The starting design is an 84-residue minibinder that lies against the Ras-associating domain of mouse afadin.

Target: FHGVMRFYFQDKAAGNFATKCIRVSSTATTQDVIETLAEKFRPDMRMLSSPKYSLYEVHVSGERRLDIDEKPLVVQLNWNKDDREGRFVLKNEND

Starting design: SDIDLKFERDKNGNYVIYFIDKRGRLVKTVTLTPDDWERLSERLKEIARARGEVMYSVDPDDVAFYNQLLGYPAFLRILREVKQ

Computed backbone of the complex, before any changes:
């Protein structure tokens, strides 16, 4: 199955969060999602080629880096009710 | 109820939006000219800014997300407004 997910990216130059949505397969991995987001964000966000990105889930309780083989849509569907305001944040690790 | 969106580009460059219910039935079709699409994109960017967020571009996946977020009746009102 598929779902439409929203992702956040911090634009450090502007100090704001940019958002972009993608349709994600239940079998798509963190790596697949990062590759898609990098292509979609590149023209709009001036993302550099070859940056290292990681995907995080961010909640009021804290944040967690997803492993590259995890499946973000499945992760989101498994969020309990207390974490429903969670966000997925793409972070550039090569600051 | 949940309404899913499917998108198509016609030969004139318009965006055709198919609204599909949970049973897979076509509920409504809306066609947006390129100018209508630009107005929709700007409207969604305004909604994002009101939430402290920035959208630099809008594609069909973004639109589908906002239909889920706002709900079908509110999203249809936006579509009617941008087609005026």
């Amino acid at each position: 199955f598929h779902g439409v997910m929203r992702f956040y990216f911090q634009d450090k130059a502007a100090g704001n969060f940019a958002t972009k949505c993608i349709r994600v397969s239940s079998t798509a991995t963190t790596q697949d999602v990062i590759e898609t987001l990098a292509e979609k964000f590149r023209p709009d966000m001036r993302m550099l080629s070859s940056p290292k990105y990681s995907l995080y889930e961010v909640h009021v309780s804290g944040e967690r880096r997803l492993d590259i083989d995890e499946k973000p849509l499945v992760v989101q569907l498994n969020w309990n009710k207390d974490d429903r305001e969670g966000r997925f944040v793409l972070k550039n690790e090569n600051d | 109820s949940d309404i899913d969106l499917k998108f198509e580009r016609d030969k004139n460059g318009n965006y055709v939006i198919y609204f599909i219910d949970k049973r897979g039935r076509l509920v409504k079709t809306v066609t947006l000219t390129p100018d209508d699409w630009e107005r929709l994109s700007e409207r969604l960017k305004e909604i994002a800014r009101a939430r402290g967020e920035v959208m630099y571009s809008v594609d069909p996946d973004d639109v589908a997300f906002y239909n889920q977020l706002l709900g079908y009746p509110a999203f249809l009102r936006i579509l009617r407004e941008v087609k005026q």

A binder loop pairs its backbone with a target strand through Val54. The binder's Asp59, Asp61 and Asp62 meet target Lys20 and Lys40, while Phe65, on its second helix, rests against the target's sheet. All structures and effects on binding here are computed predictions, not measurements.

Each candidate makes replacements in the incumbent, the best binder so far. They carry forward only if it becomes the new incumbent.

## Candidate 1

Problem: Arg51, in the first helix, sits near the like charge of target Arg6. What does Arg51 to Gln do?

Solution: Predicted binding is probably reduced. Gln51 only grazes target Arg6, which gains a hydrogen bond from binder Tyr66. These contacts do not explain a loss.

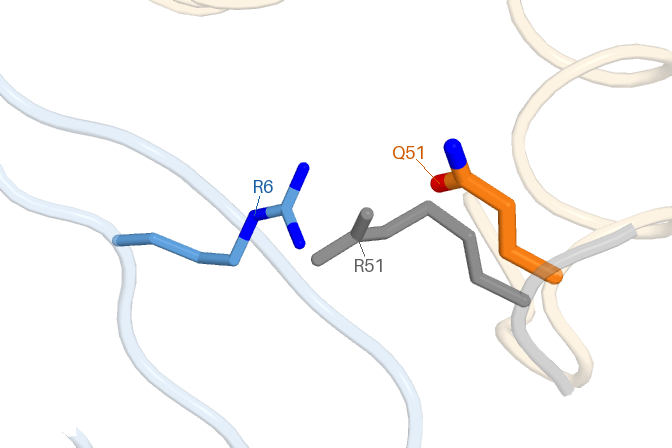
Arg51 to Gln beside target Arg6, with the old side chain gray, the new orange and the target blue. Throughout, dashed lines are the polar contacts of just the one model drawn; the description keeps to bonds found in a majority of the models.

## Candidate 2

Problem: Asp61, in the second helix, touches target Ile22, hydrogen-bonds to the Arg23 backbone and pairs with Lys40. How does Asp61 to Leu fare?

Solution: It is predicted to be damaging. Leucine lies against target Cys21, Ile22 and Arg23, but this packing apparently cannot repay the lost polar bonds.

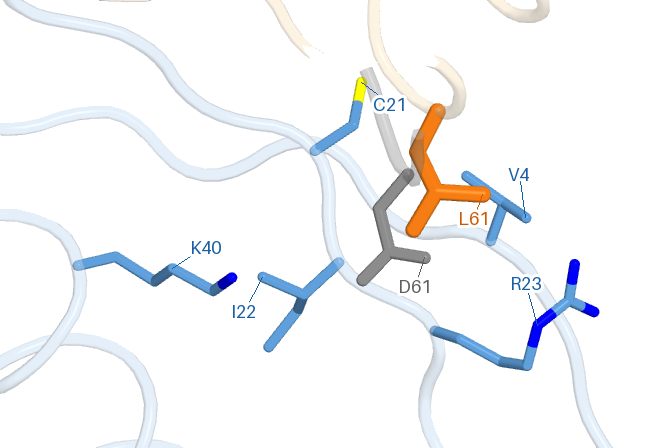
Asp61 to Leu among target Ile22, Arg23 and Lys40.

## Candidate 3

Problem: What about Arg51 to Tyr, placing a ring near target Arg6?

Solution: The predicted effect is probably negative. Like glutamine, tyrosine scarcely reaches that arginine, so removing an apparent repulsion need not help.

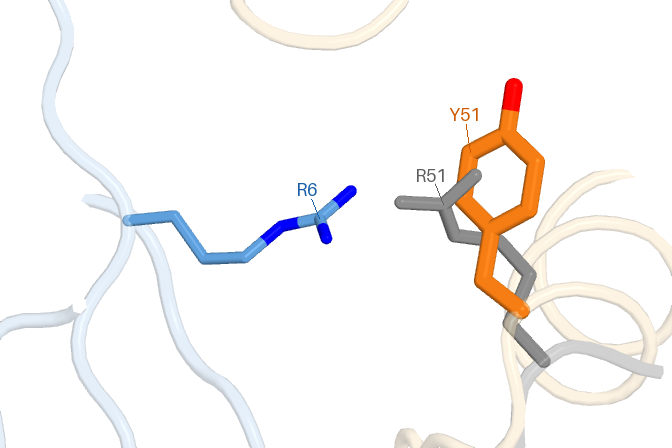
Arg51 to Tyr near target Arg6.

## Candidate 4

Problem: Phe65 rests on target Val4, Arg6 and Cys21. What follows from Phe65 to Trp?

Solution: Predicted binding is slightly improved, giving a new incumbent. The larger ring may cover the same residues more fully, and binder Tyr66 gains a hydrogen bond to target Arg6.

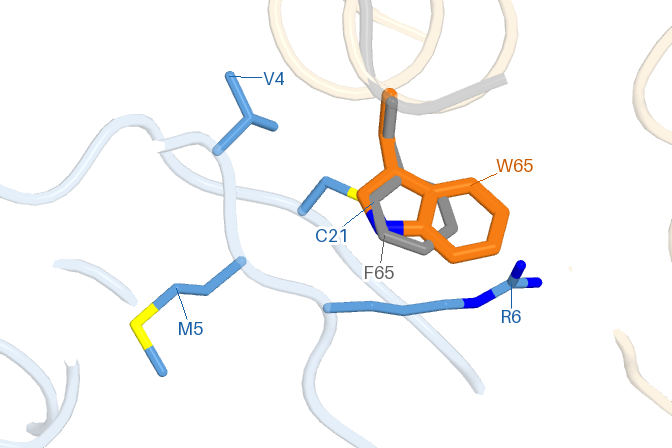
Phe65 to Trp against target Val4, Arg6 and Cys21.

## Candidate 5

Problem: In the loop, Glu53 pairs with target Arg6 and Arg87 and contacts Tyr8 and Thr19, while Val54 bonds to the backbone of target Phe17 and Thr19. What of Glu53 to Trp with Val54 to Ile?

Solution: The pair is predicted to be neutral. Ile54 keeps the backbone bonds, and Trp53 leans on target Arg6 and Tyr8, perhaps offsetting the lost salt bridges.

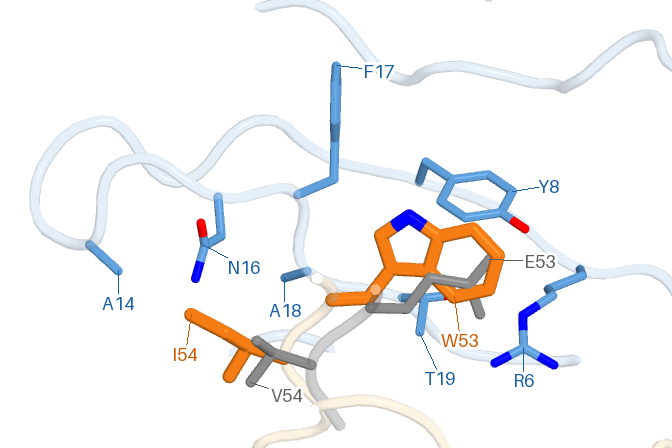
Glu53 to Trp and Val54 to Ile along target Arg6, Tyr8, Phe17 and Thr19.

## Candidate 6

Problem: Tyr66, in the second helix, hydrogen-bonds to target Arg6. What happens with Tyr66 to Gln?

Solution: This is expected to enhance affinity and becomes the incumbent. Gln66 makes no lasting target contact, leaving the gain unexplained, but the hydrogen bond appears dispensable.

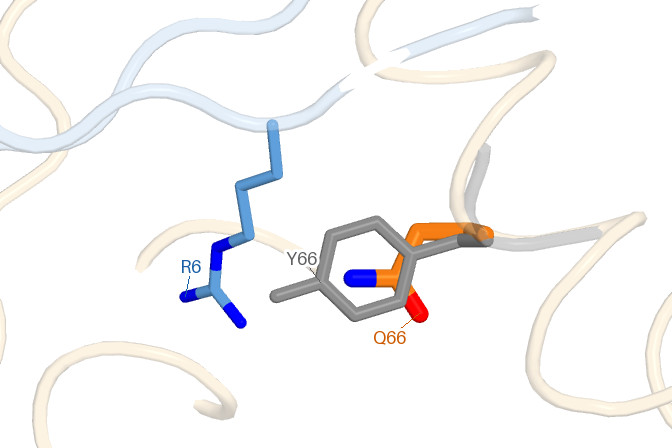
Tyr66 to Gln near target Arg6.

## Candidate 7

Problem: Loop residue Met55 brushes target Thr19, and Trp65 covers target Val4, Arg6 and Cys21. How do Met55 to Pro and Trp65 to Phe fare together?

Solution: Predicted binding is greatly reduced. Phe65 keeps those partners, but Pro55 loses contact and binder Val54 loses its backbone bond to target Thr19. Proline, rigid and lacking an amide hydrogen, may distort the pairing, though its effect is not isolated.

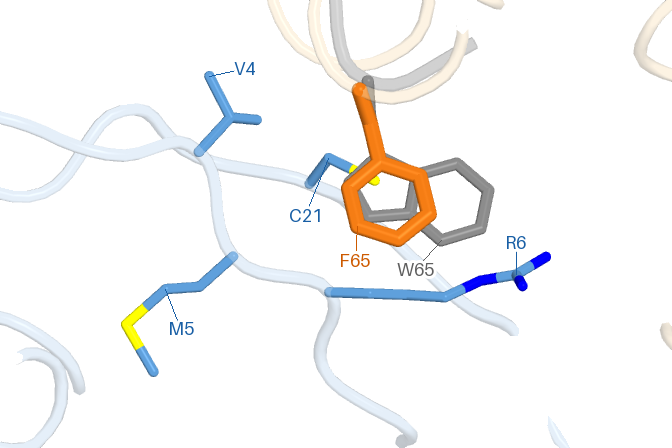
Trp65 to Phe against target Val4, Arg6 and Cys21.

## Candidate 8

Problem: Asp61 holds target Lys40 and the Arg23 backbone. What does the polar but uncharged replacement Asp61 to Gln do?

Solution: It is predicted to be strongly deleterious. Gln61 touches only target Ile22, and binder Asp59 also loses target Lys40. Together with the leucine result, this suggests a need for a short, negative side chain.

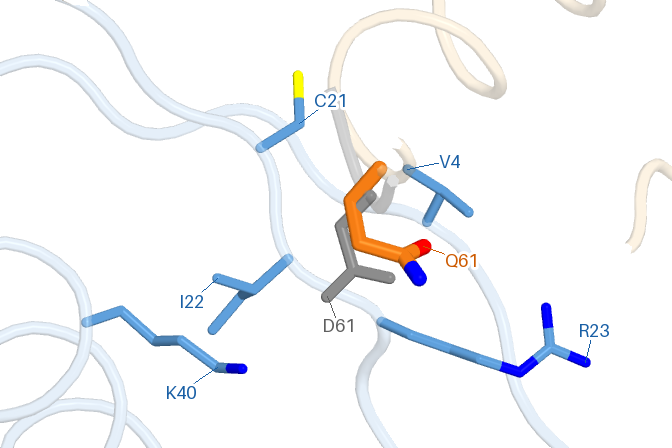
Asp61 to Gln among target Ile22, Arg23 and Lys40.

## Candidate 9

Problem: Met55 grazes target Thr19, while Gln66 has no stable partner. What about Met55 to Pro with Gln66 to Tyr?

Solution: The combination is expected to reduce affinity. Both new residues only skim the target, and backbone pairing shifts: binder Val54 releases target Phe17 as binder Tyr56 bonds to target Thr19. Restoring Tyr66 undoes an earlier gain, so proline's share is uncertain.

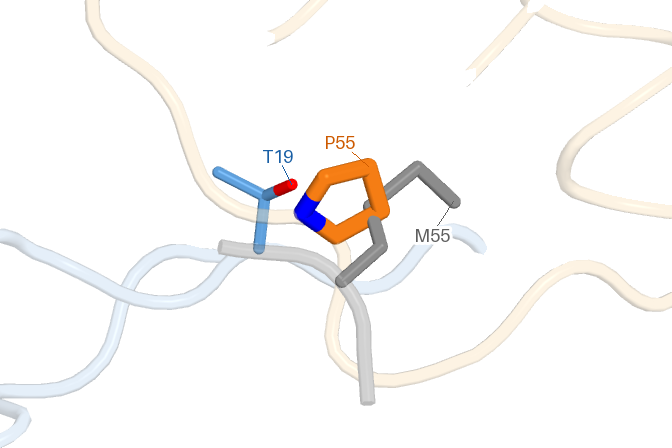
Met55 to Pro beside target Thr19.

## Candidate 10

Problem: Pro34, in the first helix, is off the interface, and loop residue Ser57 hydrogen-bonds to target Lys20. What comes of Pro34 to Lys with Ser57 to Asn?

Solution: Predicted binding is essentially unchanged. Lys34 stays clear, while Asn57 keeps target Lys20 and adds bonds to Asp44 and the Lys40 backbone. These may merely replace bonds to water.

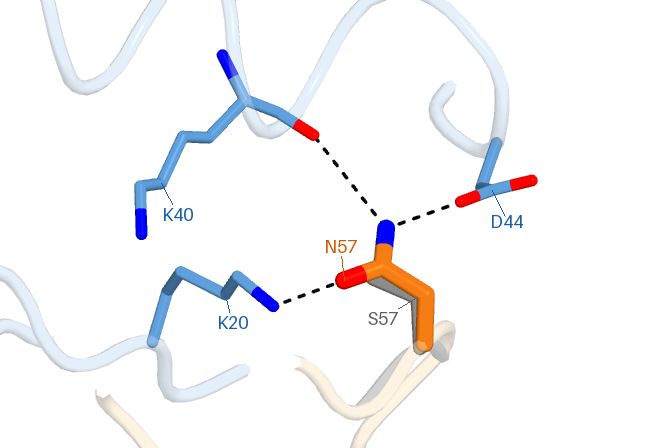
Ser57 to Asn among target Lys20, Lys40 and Asp44.

## Candidate 11

Problem: Ser57 bonds to target Lys20, and Trp65 covers the patch around target Val4. How does Ser57 to Asn fare with Trp65 to Tyr?

Solution: The pair is predicted to be tolerated, without gain. Asn57 retains the bonds and Tyr65 the patch, adding target Met5, so each probably does its predecessor's job.

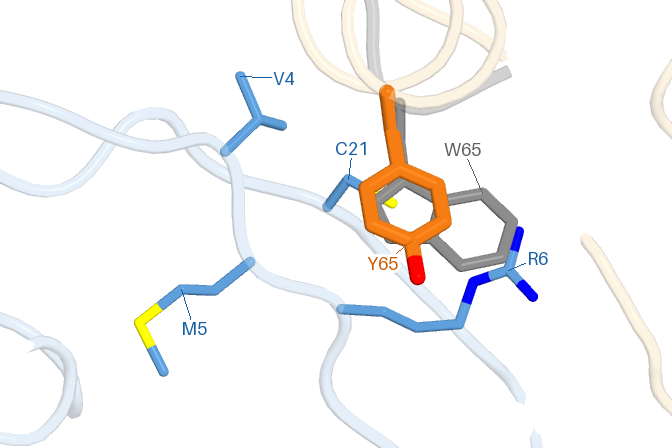
Trp65 to Tyr against target Val4, Met5, Arg6 and Cys21.

## Candidate 12

Problem: Binder Lys6, in the first strand, lacks a steady contact, and Trp65 occupies the same patch. What of Lys6 to Arg with Trp65 to Phe?

Solution: The predicted effect is slightly positive, and this becomes the incumbent. Binder Arg6 approaches the like-charged target Arg23, while Phe65 adds target Met5. The ring's fit may help, but the replacements are not separated here.

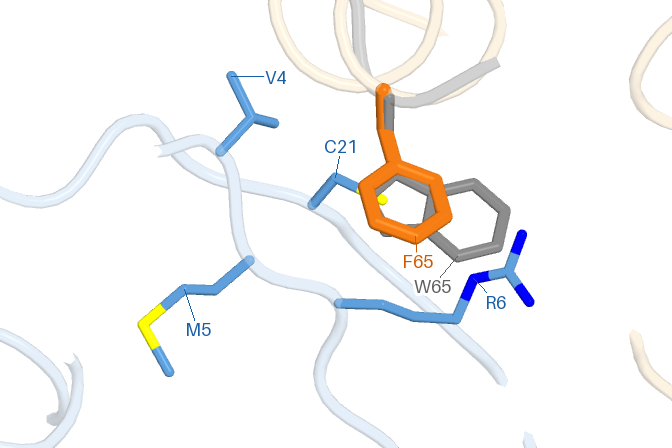
Trp65 to Phe against target Val4, Met5, Arg6 and Cys21.

## Candidate 13

Problem: Asp36, in the first helix, has no target partner, and Leu69, in the second, just reaches target Arg6. What do Asp36 to Glu and Leu69 to Glu bring?

Solution: They are predicted to be slightly beneficial, and both carry forward. Glu36 remains unengaged, while Glu69 forms a salt bridge with target Arg6, a plausible but unproven source of the gain.

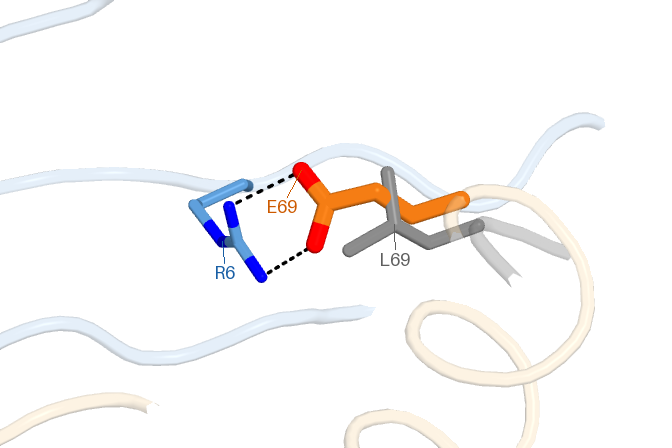
Leu69 to Glu beside target Arg6.

## Candidate 14

Problem: Phe65 now touches target Val4, Met5, Arg6 and Cys21. What does Phe65 to Trp do in this setting?

Solution: This time predicted binding is reduced. The ring loses target Met5, and binder Glu53 loses target Tyr8. Since tryptophan helped earlier, the preferred ring probably depends on its binder neighbours, now Gln66 and Glu69.

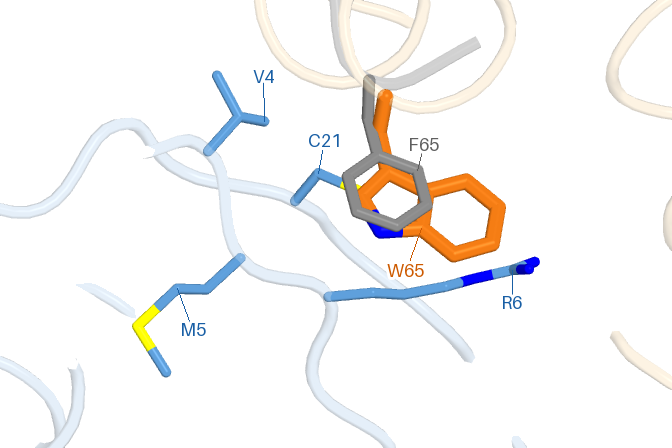
Phe65 to Trp with target Val4, Met5, Arg6 and Cys21.

## Candidate 15

Problem: Ser41, in the first helix, has no regular target contact. What follows from Ser41 to Ala?

Solution: The replacement is predicted to be neutral. Alanine suits helices, but presumably sits too far from the target to matter.

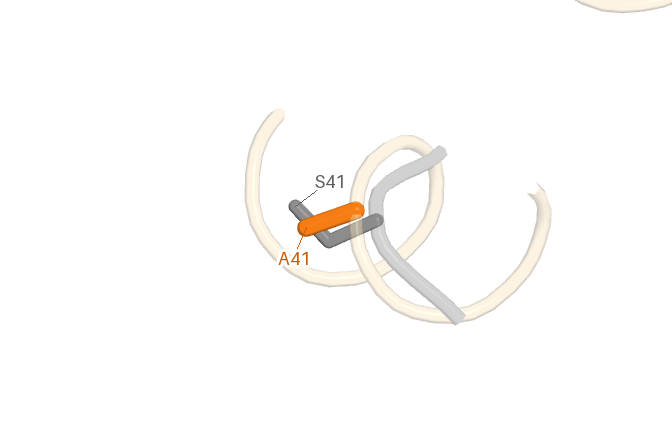
Ser41 to Ala, with no target residue close enough to draw.

## Candidate 16

Problem: Binder Arg6 lies near target Arg23. What happens on reverting Arg6 to Lys?

Solution: Predicted binding is about unchanged, so arginine stays. Lysine presents the same charge to target Arg23, suggesting that candidate 12 owed little to this position.

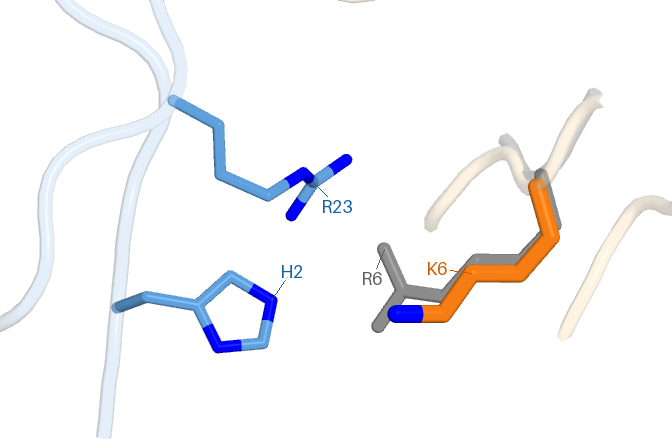
Binder Arg6 to Lys near target His2 and Arg23.

## Candidate 17

Problem: Asn67 and Pro73, in the second and third helices, lack stable target contacts. How do Asn67 to Gln and Pro73 to Glu fare?

Solution: The predicted effect is negligible, probably because neither new side chain engages the target.

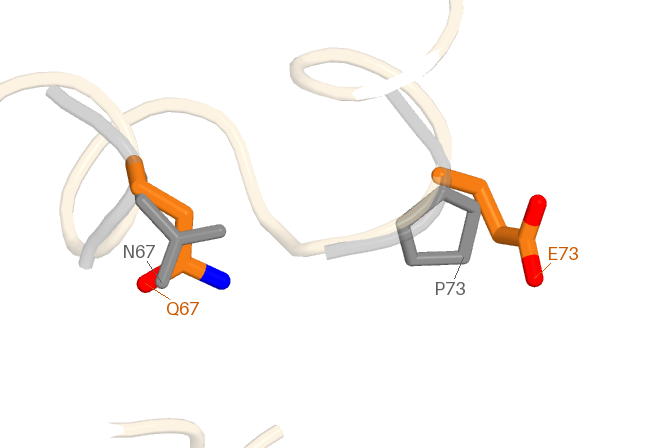
Asn67 to Gln and Pro73 to Glu, with no target residue near enough to show.

## Candidate 18

Problem: Asp2 and Lys83, near the binder's ends, have no steady target partners. What about Asp2 to Asn with Lys83 to Ala?

Solution: Affinity is expected to stay much the same. Both positions remain off the interface, where their charges seem to matter little.

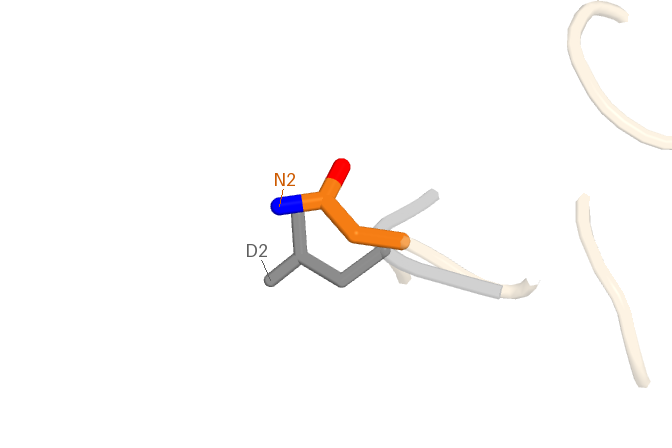
Asp2 to Asn, with no target residue within drawing range.

## Candidate 19

Problem: Leu5, in the first strand, makes a backbone hydrogen bond to target Arg23, and Glu69 pairs with target Arg6. What of Leu5 to Trp with Glu69 to Trp?

Solution: The pair is predicted to be severely damaging. The binder can no longer be placed reliably, so new contacts cannot be read. Added bulk or the lost charge could be responsible.

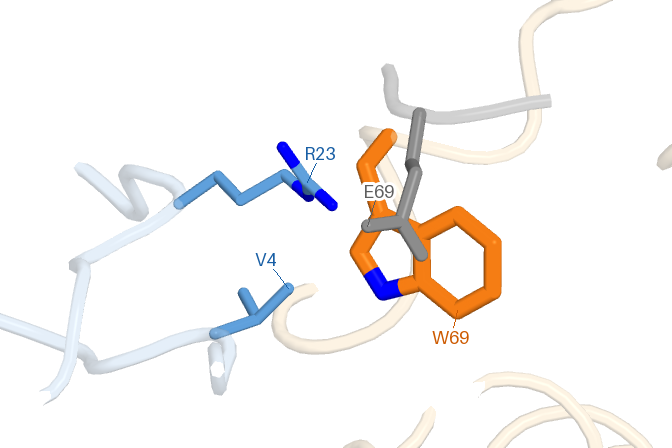
Glu69 to Trp near target Val4 and Arg23, with the old binder laid onto the new pose.

## What the target wants

The best design is candidate 13: SDIDLRFERDKNGNYVIYFIDKRGRLVKTVTLTPDEWERLSERLKEIARARGEVMYSVDPDDVAFQNQELGYPAFLRILREVKQ

It carries Lys6 to Arg, Asp36 to Glu, Tyr66 to Gln and Leu69 to Glu. Its interface is confidently modelled, and predicted binding is greatly improved over the start.

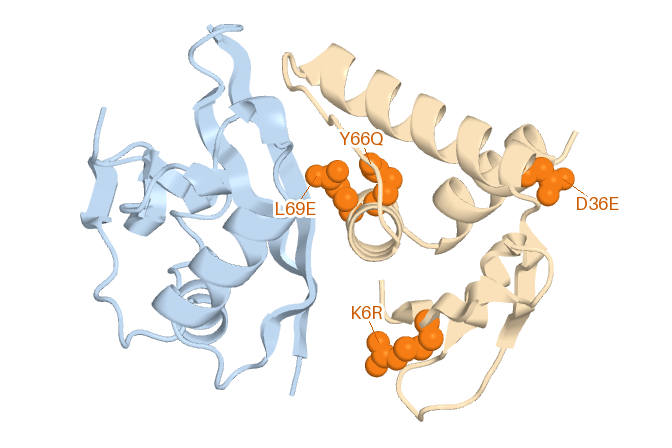
The final complex, with the target pale blue, the binder pale orange and side chains that differ from the start as orange spheres.

The predictions favor acidic binder residues facing the target's positive charges: Asp59 and Asp62 at target Lys20, Glu69 at target Arg6, and especially Asp61 against the backbone of target Arg23. They favor a loop that pairs Val54 with target Phe17 and Thr19, supported by binder Tyr56 and Ser57. Binder position 65 suits an aromatic ring, phenylalanine over tryptophan in the final setting, and position 66 suits glutamine over tyrosine.

They argue against replacing the binder's Asp61, probably against replacing its Arg51, and against tryptophans at 5 and 69 together. Proline at 55 is suspect, though never tried alone. Extra hydrogen bonds do not guarantee a predicted gain, and replacements confined to positions off the interface change little.